# A nanobody against ureidoglycolate lyase

The target was ureidoglycolate lyase from Gammaproteobacteria: MEGENGAVGLSIFHNLLPTLMPFKIEMLERHPLGSQSFVPLARQKILIVVALPLDQQHPHEQQISAFISNGQQSIIYHQGVWHHPLITLEANSDFLVIDRIGEGQNCDIYMLSQPVLVVEPCV

The starting binder was a 115-residue nanobody: QVQLVESGGALVQPGGSLRLSCAASGFTLRQAHNRWYRQAPGKEREWVAGMLPGTGSTSYEDSVKGRFTISRDDARNTVYLQMNSLKPEDTAVYYCNVYAPQQYWGQGTQVTVSS

Structure prediction before any mutation:
């Protein structure tokens, strides 16, 4: 399987412990050369943090949104979407991760000027 | 217990090279975001380089791009920072950082580039 100078990678992420709450979001990342998918293997939930772009190079720090997946959905970050790395809400969370393997700059990092605090999600 | 131990910090001349190591125990580095930060005296800690989980992509802060290379040896569960063409402004304590999904820090290793 070939993309733009890359290939599809498959990984299993094993997450023994959930993310401790409250959790401080200090950075965002994006993958400019391909999408990234997370497929829960046992209906595990993810806290999803994304940001709208401010411009071509930066996320909008006042346009950060958080969502909780329902455990039955796969998540796809489209190419170039600003998001936070995986945040798990349950112990023993396993995910199939599908992303790009290849050369080139495929991970941009943005350090937030003011960290954003995520508190316990509503039940 | 998760433990990160940095090593390899030294005094070097401008233009020199160093390789920093961060050995991990208590979890598998391949499953985590691997990062290097640095903190110069009197300054905020700043991100330097990162590597995504798996066979993941690397990223670099602009001032080190082309000079520094992050890499990982999965068999030794160790992440490296190869630092070339060192400059006085690279003088700092360098920290290994892991996100998995909790954040862990090493104790730091001093790099000094004398002018």
């Amino acid at each position: 399987m070939e993309g733009e100078n890359g290939a599809v990678g498959l990984s299993i992420f094993h997450n023994l412990l959930p993310t401790l709450m409250p959790f401080k979001i200090e950075m965002l990342e994006r993958h400019p050369l391909g999408s990234q998918s997370f497929v829960p293997l046992a209906r595990q939930k993810i806290l999803i943090v994304v940001a709208l772009p401010l411009d071509q190079q930066h996320p909008h720090e006042q346009q950060i949104s958080a969502f909780i997946s329902n455990g039955q959905q796969s998540i796809i970050y489209h190419q170039g979407v600003w998001h936070h790395p995986l945040i798990t809400l349950e112990a023993n969370s396993d995910f199939l991760v599908i992303d790009r393997i290849g050369e080139g700059q495929n991970c941009d990092i943005y350090m937030l000027s003011q960290p954003v605090l995520v508190v316990e999600p509503c039940v | 217990q998760v433990q990160l131990v940095e090593s390899g910090g030294a005094l070097v001349q401008p233009g020199g090279s160093l390789r920093l190591s961060c050995a991990a125990s208590g979890f598998t580095l391949r499953q985590a975001h691997n990062r290097w930060y640095r903190q110069a005296p009197g300054k905020e800690r700043e991100w330097v380089a990162g590597m995504l989980p798996g066979t993941g992509s690397t990223s670099y802060e602009d001032s080190v791009k082309g000079r520094f290379t992050i890499s990982r040896d999965d068999a030794r569960n160790t992440v490296y920072l190869q630092m070339n063409s060192l400059k006085p402004e690279d003088t700092a304590v360098y920290y290994c950082n892991v996100y998995a999904p909790q954040q862990y820090w090493g104790q730091g290793t001093q790099v000094t580039v004398s002018s």

Residues are numbered sequentially along each chain, not by an antibody scheme. All structures were computed, and each effect was derived by comparing predicted interfaces rather than by measurement.

The site spanned strands and loops. In the binder's CDR3, Tyr99 lay against target Phe23, His84, Pro85 and Leu86, while Pro101 met target Thr88 and Gln102 met target Leu20. In CDR2, Leu52 rested on target His31 and Cys107, Pro53 on target Phe13, and Ser59 on target Cys107. In CDR1, Gln31 hydrogen-bonded to the backbone of target Ile12, His33 touched target Pro85, and Arg35 touched target Met27. Framework Trp47 covered target Ile109 and Met111.

## p.Leu52Met

After p.Leu52Met, the predicted affinity for the target was about the same. Methionine, a more flexible hydrophobic residue of similar size, took leucine's place against target His31 and Cys107. The starting design was retained.

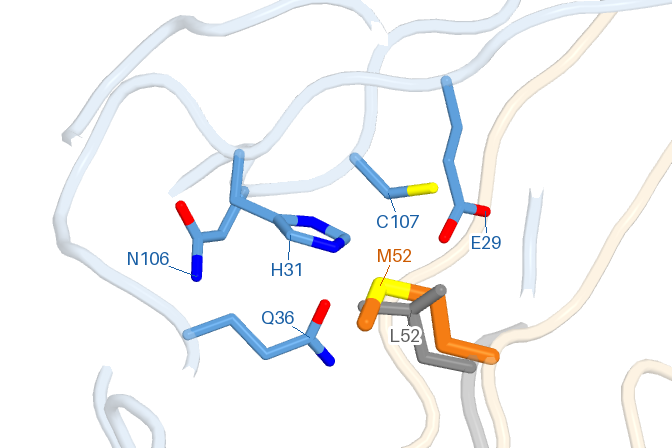
The p.Leu52Met mutation, with the old side chain in gray, the new one in orange, and target residues including His31 and Cys107 in blue. In every panel, a dashed line is a polar contact in that particular model; only those that persist from model to model count as bonds in the text.

## p.Tyr99Phe

As a result of p.Tyr99Phe, predicted affinity was neither appreciably gained nor lost. The ring kept its packing, but removing the hydroxyl went with loss of the hydrogen bond to the backbone of target Leu86. The backbone of binder Pro101 gained a bond to target Thr19, which may have compensated. The mutation was not kept.

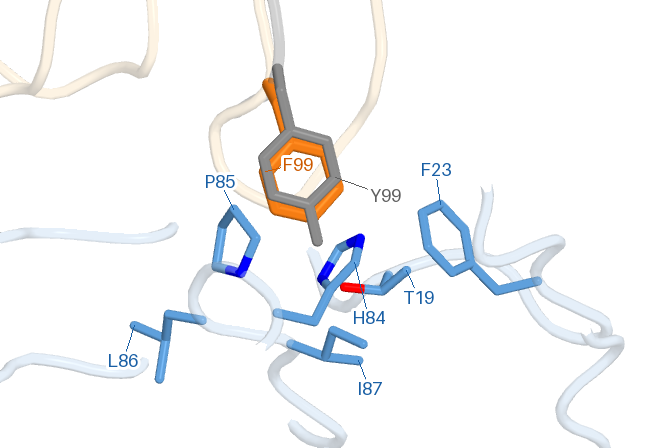
The p.Tyr99Phe mutation beside target Phe23, His84, Pro85 and Leu86.

## p.Leu52Met and p.Thr55Ser

When introduced together, p.Leu52Met and p.Thr55Ser improved predicted binding. Binder Met52 again met target His31 and Cys107. Binder Thr55 had grazed target Ile101, and the smaller serine lightly touched target Arg100 as well. Since methionine alone had been neutral, the gain probably required serine, though these faint contacts did not explain it. Both mutations were carried forward.

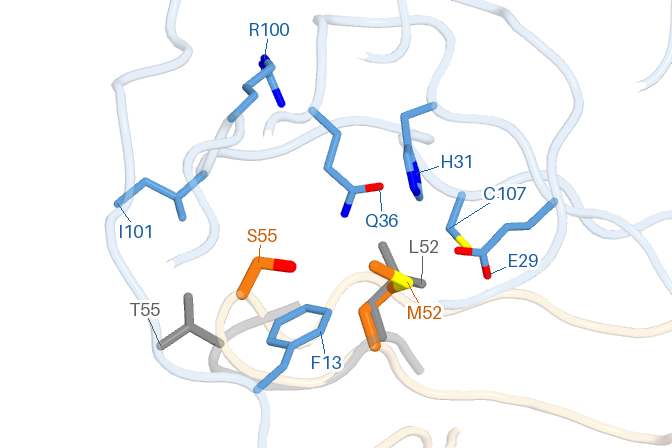
The p.Leu52Met and p.Thr55Ser mutations with target His31, Arg100, Ile101 and Cys107.

## p.Ala100Ile

After p.Ala100Ile, predicted affinity was far lower than for the best design so far. This CDR3 alanine had only brushed target Asn15 and Leu17, yet the variant could not be placed reliably on the target. There may have been too little room for isoleucine, and alanine stayed.

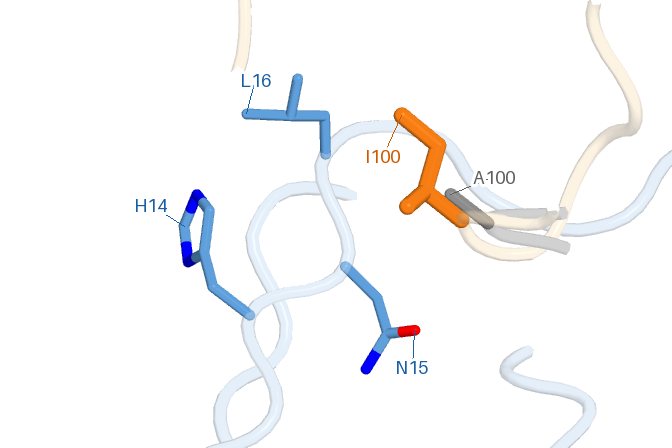
The p.Ala100Ile mutation with target His14, Asn15 and Leu16.

## p.Ser57Glu

As a result of p.Ser57Glu, much predicted affinity was lost. The CDR2 serine had lain at the edge of target Asn106 and Cys107. A longer, charged side chain may have suited that loop poorly, but no dependable binding geometry emerged to show why. Serine was retained.

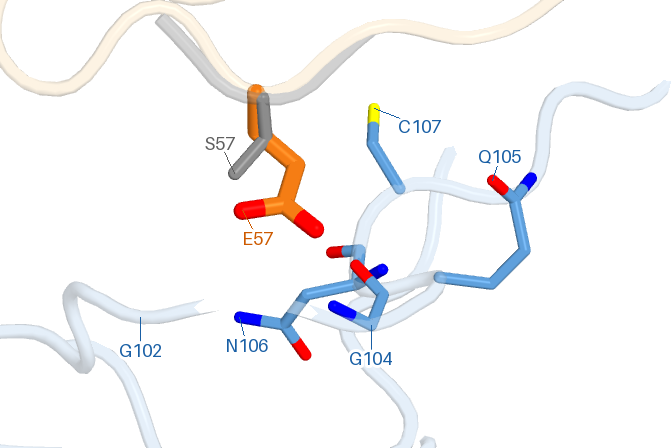
The p.Ser57Glu variant laid onto the earlier design's pose, near target Gln105, Asn106 and Cys107.

## p.Gly54Asp

When introduced into CDR2, p.Gly54Asp impaired predicted binding. Glycine had skimmed target Ser11 and Phe13. Aspartate packed against that serine, and binder Ser59 gained a hydrogen bond to the backbone of target Cys107. The cost of partly burying a charge or restricting the loop may have outweighed these contacts, and the variant was dropped.

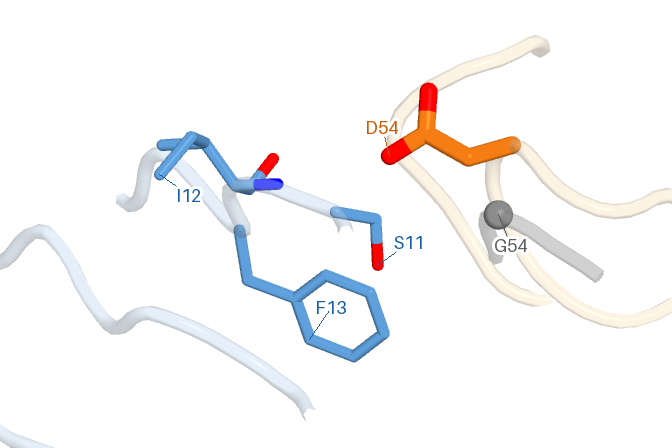
The p.Gly54Asp mutation beside target Ser11, Ile12 and Phe13.

## p.Pro53Arg

After p.Pro53Arg, predicted affinity was far higher. Arginine preserved proline's contact with target Phe13 and added hydrogen bonds to target Asn15 and the backbone of target His14, although binder Arg35 no longer packed against target Met27. Arginine's aliphatic stem and hydrogen-donating tip probably suited a strand that offered an aromatic ring beside polar acceptors. This variant became the best design so far.

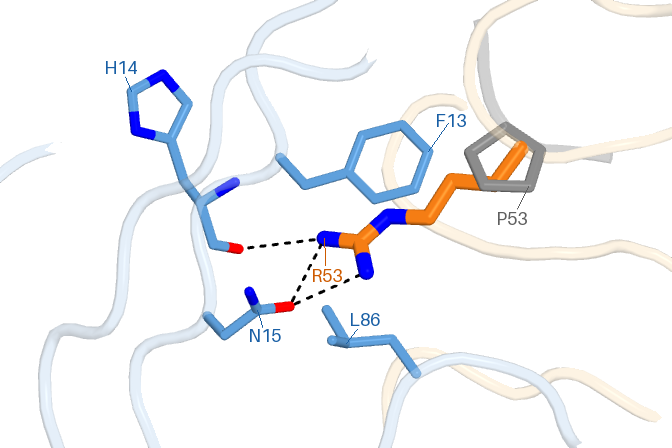
The p.Pro53Arg mutation with target Phe13, His14 and Asn15.

## p.Ala100Leu

As a result of p.Ala100Leu, predicted affinity fell sharply. Alanine had made only glancing contact with target Asn15, and leucine left the binder's placement uncertain. Like the isoleucine result, this suggested a limit on bulk. The mutation was discarded.

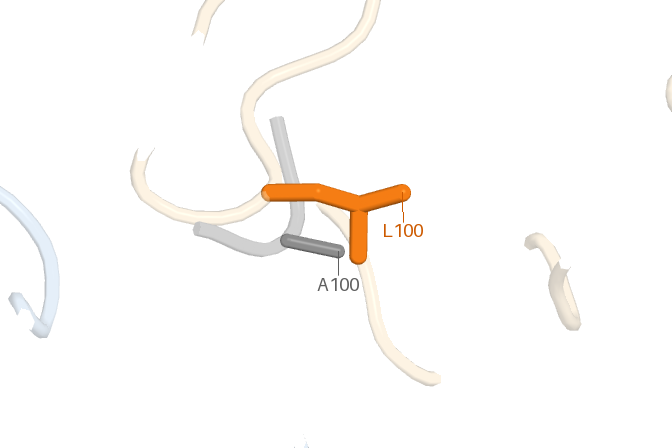
A close-up of the p.Ala100Leu mutation.

## p.Gly54Asn and p.Ser59Ile

When introduced together, p.Gly54Asn and p.Ser59Ile greatly impaired predicted binding. Binder Gly54 had sat lightly by target Ser11 and Phe13, while binder Ser59 had packed against target Gln105 and Cys107 and bonded to the latter's backbone. No reliable complex was obtained. Either larger side chain could have disturbed CDR2, and neither was kept.

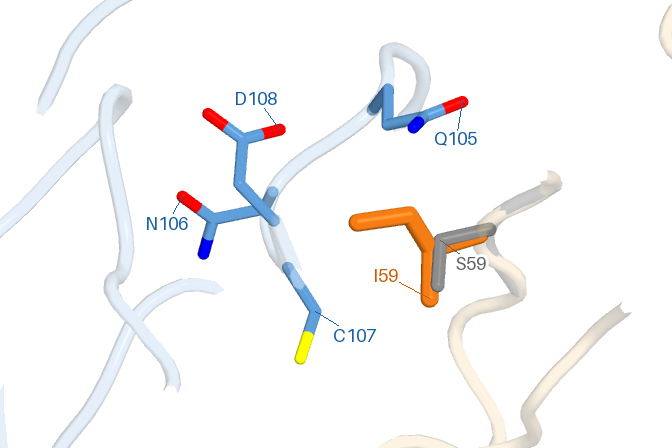
The p.Ser59Ile mutation, with the variant laid onto the earlier design's pose, near target Gln105 and Cys107.

## p.Pro101Gly

After p.Pro101Gly, predicted affinity was higher. Proline had rested against target Asn15, Leu86 and Thr88, whereas glycine formed a hydrogen bond from its backbone to target Thr19. A freer backbone may have let CDR3 settle better against this target loop, despite the lost packing. The mutation was carried forward.

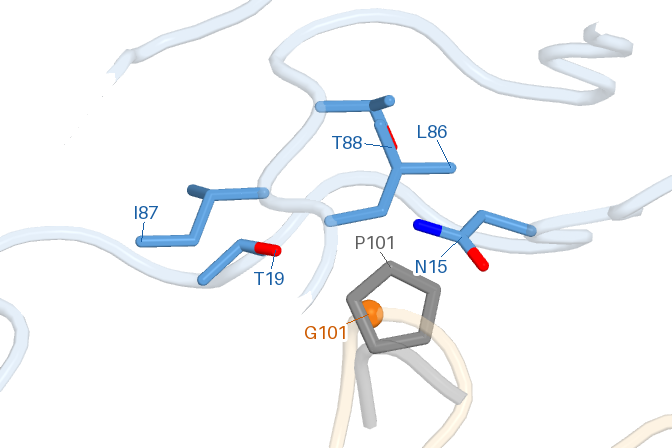
The p.Pro101Gly mutation with target Asn15, Thr19, Leu86 and Thr88.

## p.Arg35Val and p.Arg53Leu

As a result of p.Arg35Val and p.Arg53Leu, a large amount of predicted affinity was lost. Binder Arg35 had grazed target Met27 and Pro85, but valine made no consistent contact. Binder Leu53 met target Phe13 and Val97 without arginine's hydrogen bonds to target His14 and Asn15.

Elsewhere, binder Phe27 and Gln31 gained packing against target His14, and the binder's Gly101 backbone bonded to target Asn15. Losing the Arg53 bonds was a plausible cause, but the mutations were not tested separately. Both arginines stayed.

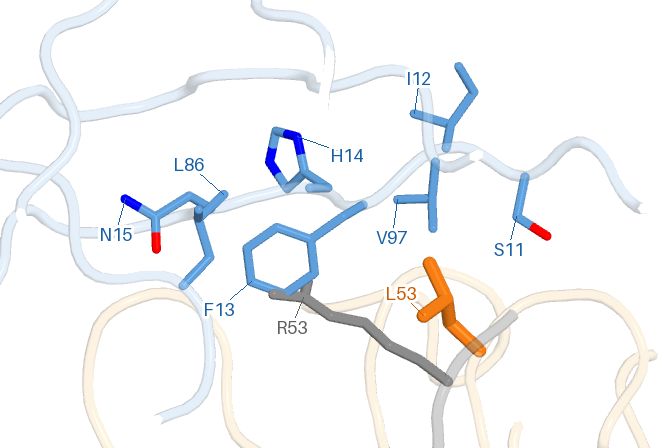
The p.Arg53Leu mutation with target Phe13, His14, Asn15 and Val97.

## p.Gln31Ser

When introduced into CDR1, p.Gln31Ser severely impaired predicted binding. Glutamine had scarcely touched target His14, whereas serine formed a backbone-to-backbone hydrogen bond with it. Binder Phe27 met target Leu16, and the backbones of binder Ala100 and Gly101 bonded to target Leu16 and Asn15, respectively. However, binder Tyr99 lost its packing against target Phe23, so the new contacts may have come at the expense of a better-seated aromatic ring. Glutamine was retained.

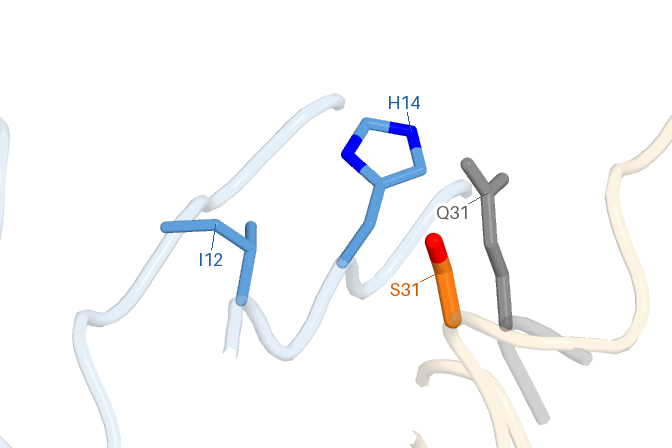
The p.Gln31Ser mutation beside target Ile12 and His14.

## p.Gly54Val

After p.Gly54Val, predicted affinity was much lower. Valine pressed against target Ser11, which glycine had only skimmed, and binder Arg35 regained its packing against target Met27. Binder Arg53 gave up its bonds to target His14 and Asn15 for bonds to target Ser11 and the Ile12 backbone. Valine apparently diverted its neighbour to less favorable partners, and it was not kept.

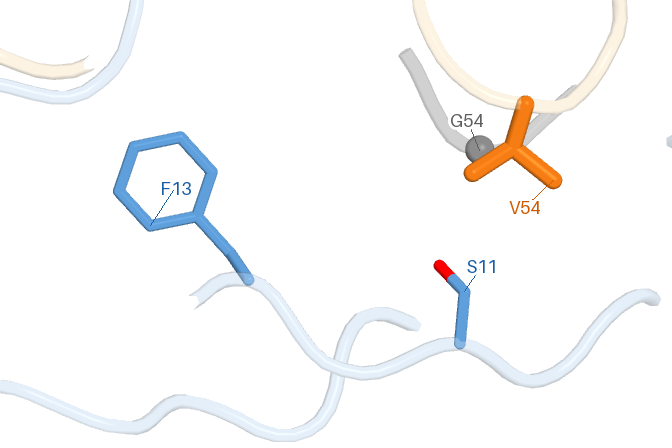
The p.Gly54Val mutation beside target Ser11 and Phe13.

## p.Gly101Asp

As a result of p.Gly101Asp, predicted affinity dropped steeply. Aspartate kept the backbone bond to target Thr19 and added contact with target Asn15, while binder Ser59 gained packing against target Gln105. Yet binder Tyr99 stopped packing against target Leu86, as did binder Gln102 against target Leu17. Accommodating the carboxylate probably loosened CDR3's nonpolar contacts. Glycine stayed.

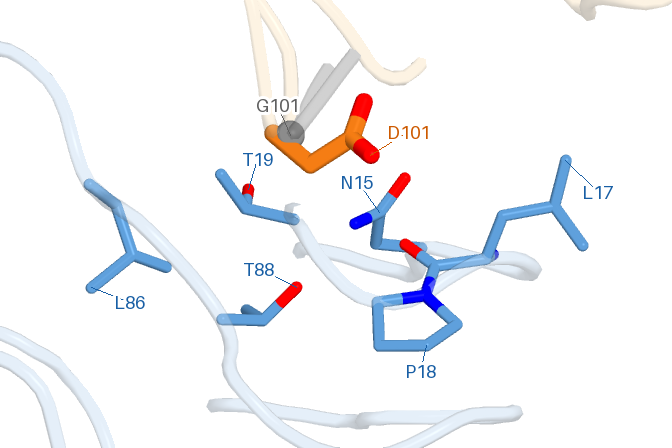
The p.Gly101Asp mutation with target Asn15, Leu17, Thr19 and Leu86.

## p.Ala100Thr

When introduced into this binder, p.Ala100Thr had essentially no effect on predicted binding. Alanine had brushed target His14 and Asn15, and threonine brushed only the latter. Being smaller and more polar than leucine or isoleucine may have made it tolerable. The best design so far was unchanged.

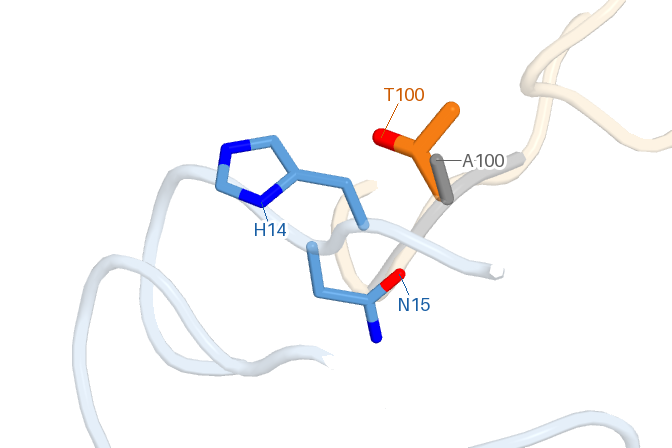
The p.Ala100Thr mutation beside target His14 and Asn15.

## p.Arg35Lys and p.Ser57Ala

After p.Arg35Lys and p.Ser57Ala, predicted affinity was far lower. Lysine grazed target Met27, Glu29 and Ile109, where arginine had grazed target Met27 and Pro85. Alanine lost serine's light contact with target Asn106 and Cys107.

The binder shifted, bringing its Gln31 against target His14 and its Tyr37 against target Met111, and bonding its His33 to target Glu29. Binder Arg53 lost its bonds to target His14 and Asn15, which may explain the decline. Neither mutation could be singled out, and both were dropped.

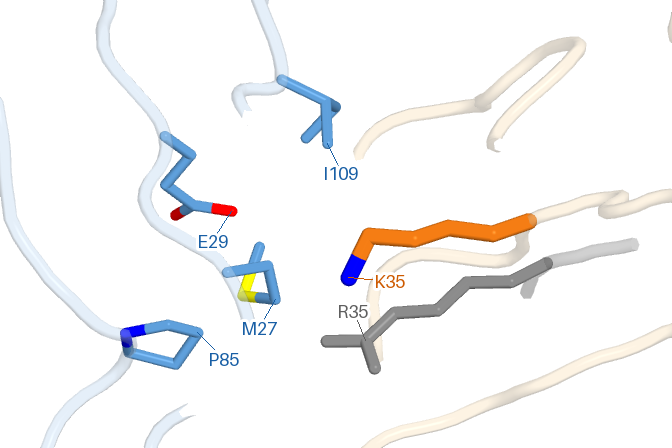
The p.Arg35Lys mutation with target Met27, Glu29, Pro85 and Ile109.

## The final design

The best design overall carried p.Leu52Met, p.Pro53Arg, p.Thr55Ser and p.Pro101Gly. Its interface was modelled with confidence, and its predicted binding was far better than at the start.

Its sequence was: QVQLVESGGALVQPGGSLRLSCAASGFTLRQAHNRWYRQAPGKEREWVAGMMRGSGSTSYEDSVKGRFTISRDDARNTVYLQMNSLKPEDTAVYYCNVYAGQQYWGQGTQVTVSS

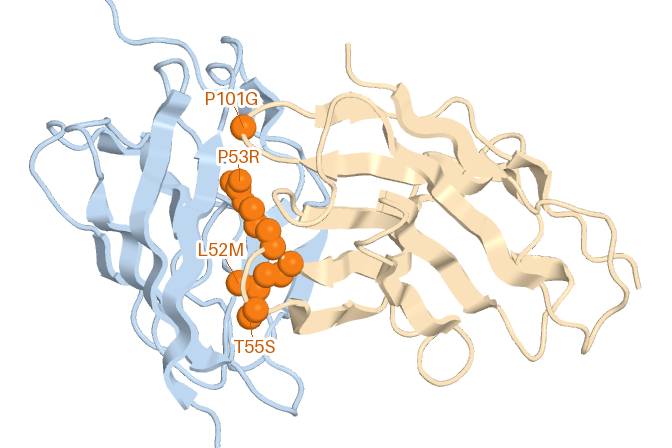
The final complex, with the target in pale blue, the binder in pale orange, and side chains that differ from the start as orange spheres.

## What this target wants from a binder

The predictions favored arginine at binder position 53, lying on target Phe13 and hydrogen-bonding to target His14 and Asn15. At position 99 they accepted either tyrosine or phenylalanine against target Phe23, His84, Pro85 and Leu86. Glycine was preferred at 101, with its backbone bonded to target Thr19 and binder Gln102 engaging target Leu17 and Pro18.

Supporting contacts came from binder His33 on target Pro85, binder Trp47 on target Ile109 and Met111, and binder Ser59 on target Cys107. A hydrophobic side chain at binder position 52 covered target His31 and Cys107, with methionine favored in combination with binder Ser55.

The predictions disfavored replacing binder Gly54, and placing a large hydrophobic residue at 100, an acidic one at 57 or 101, or serine at 31. Lightly touching positions often tolerated little change, and variants that added contacts while disrupting the bonds of binder Arg53 or the packing of binder Tyr99 were predicted to bind much less well.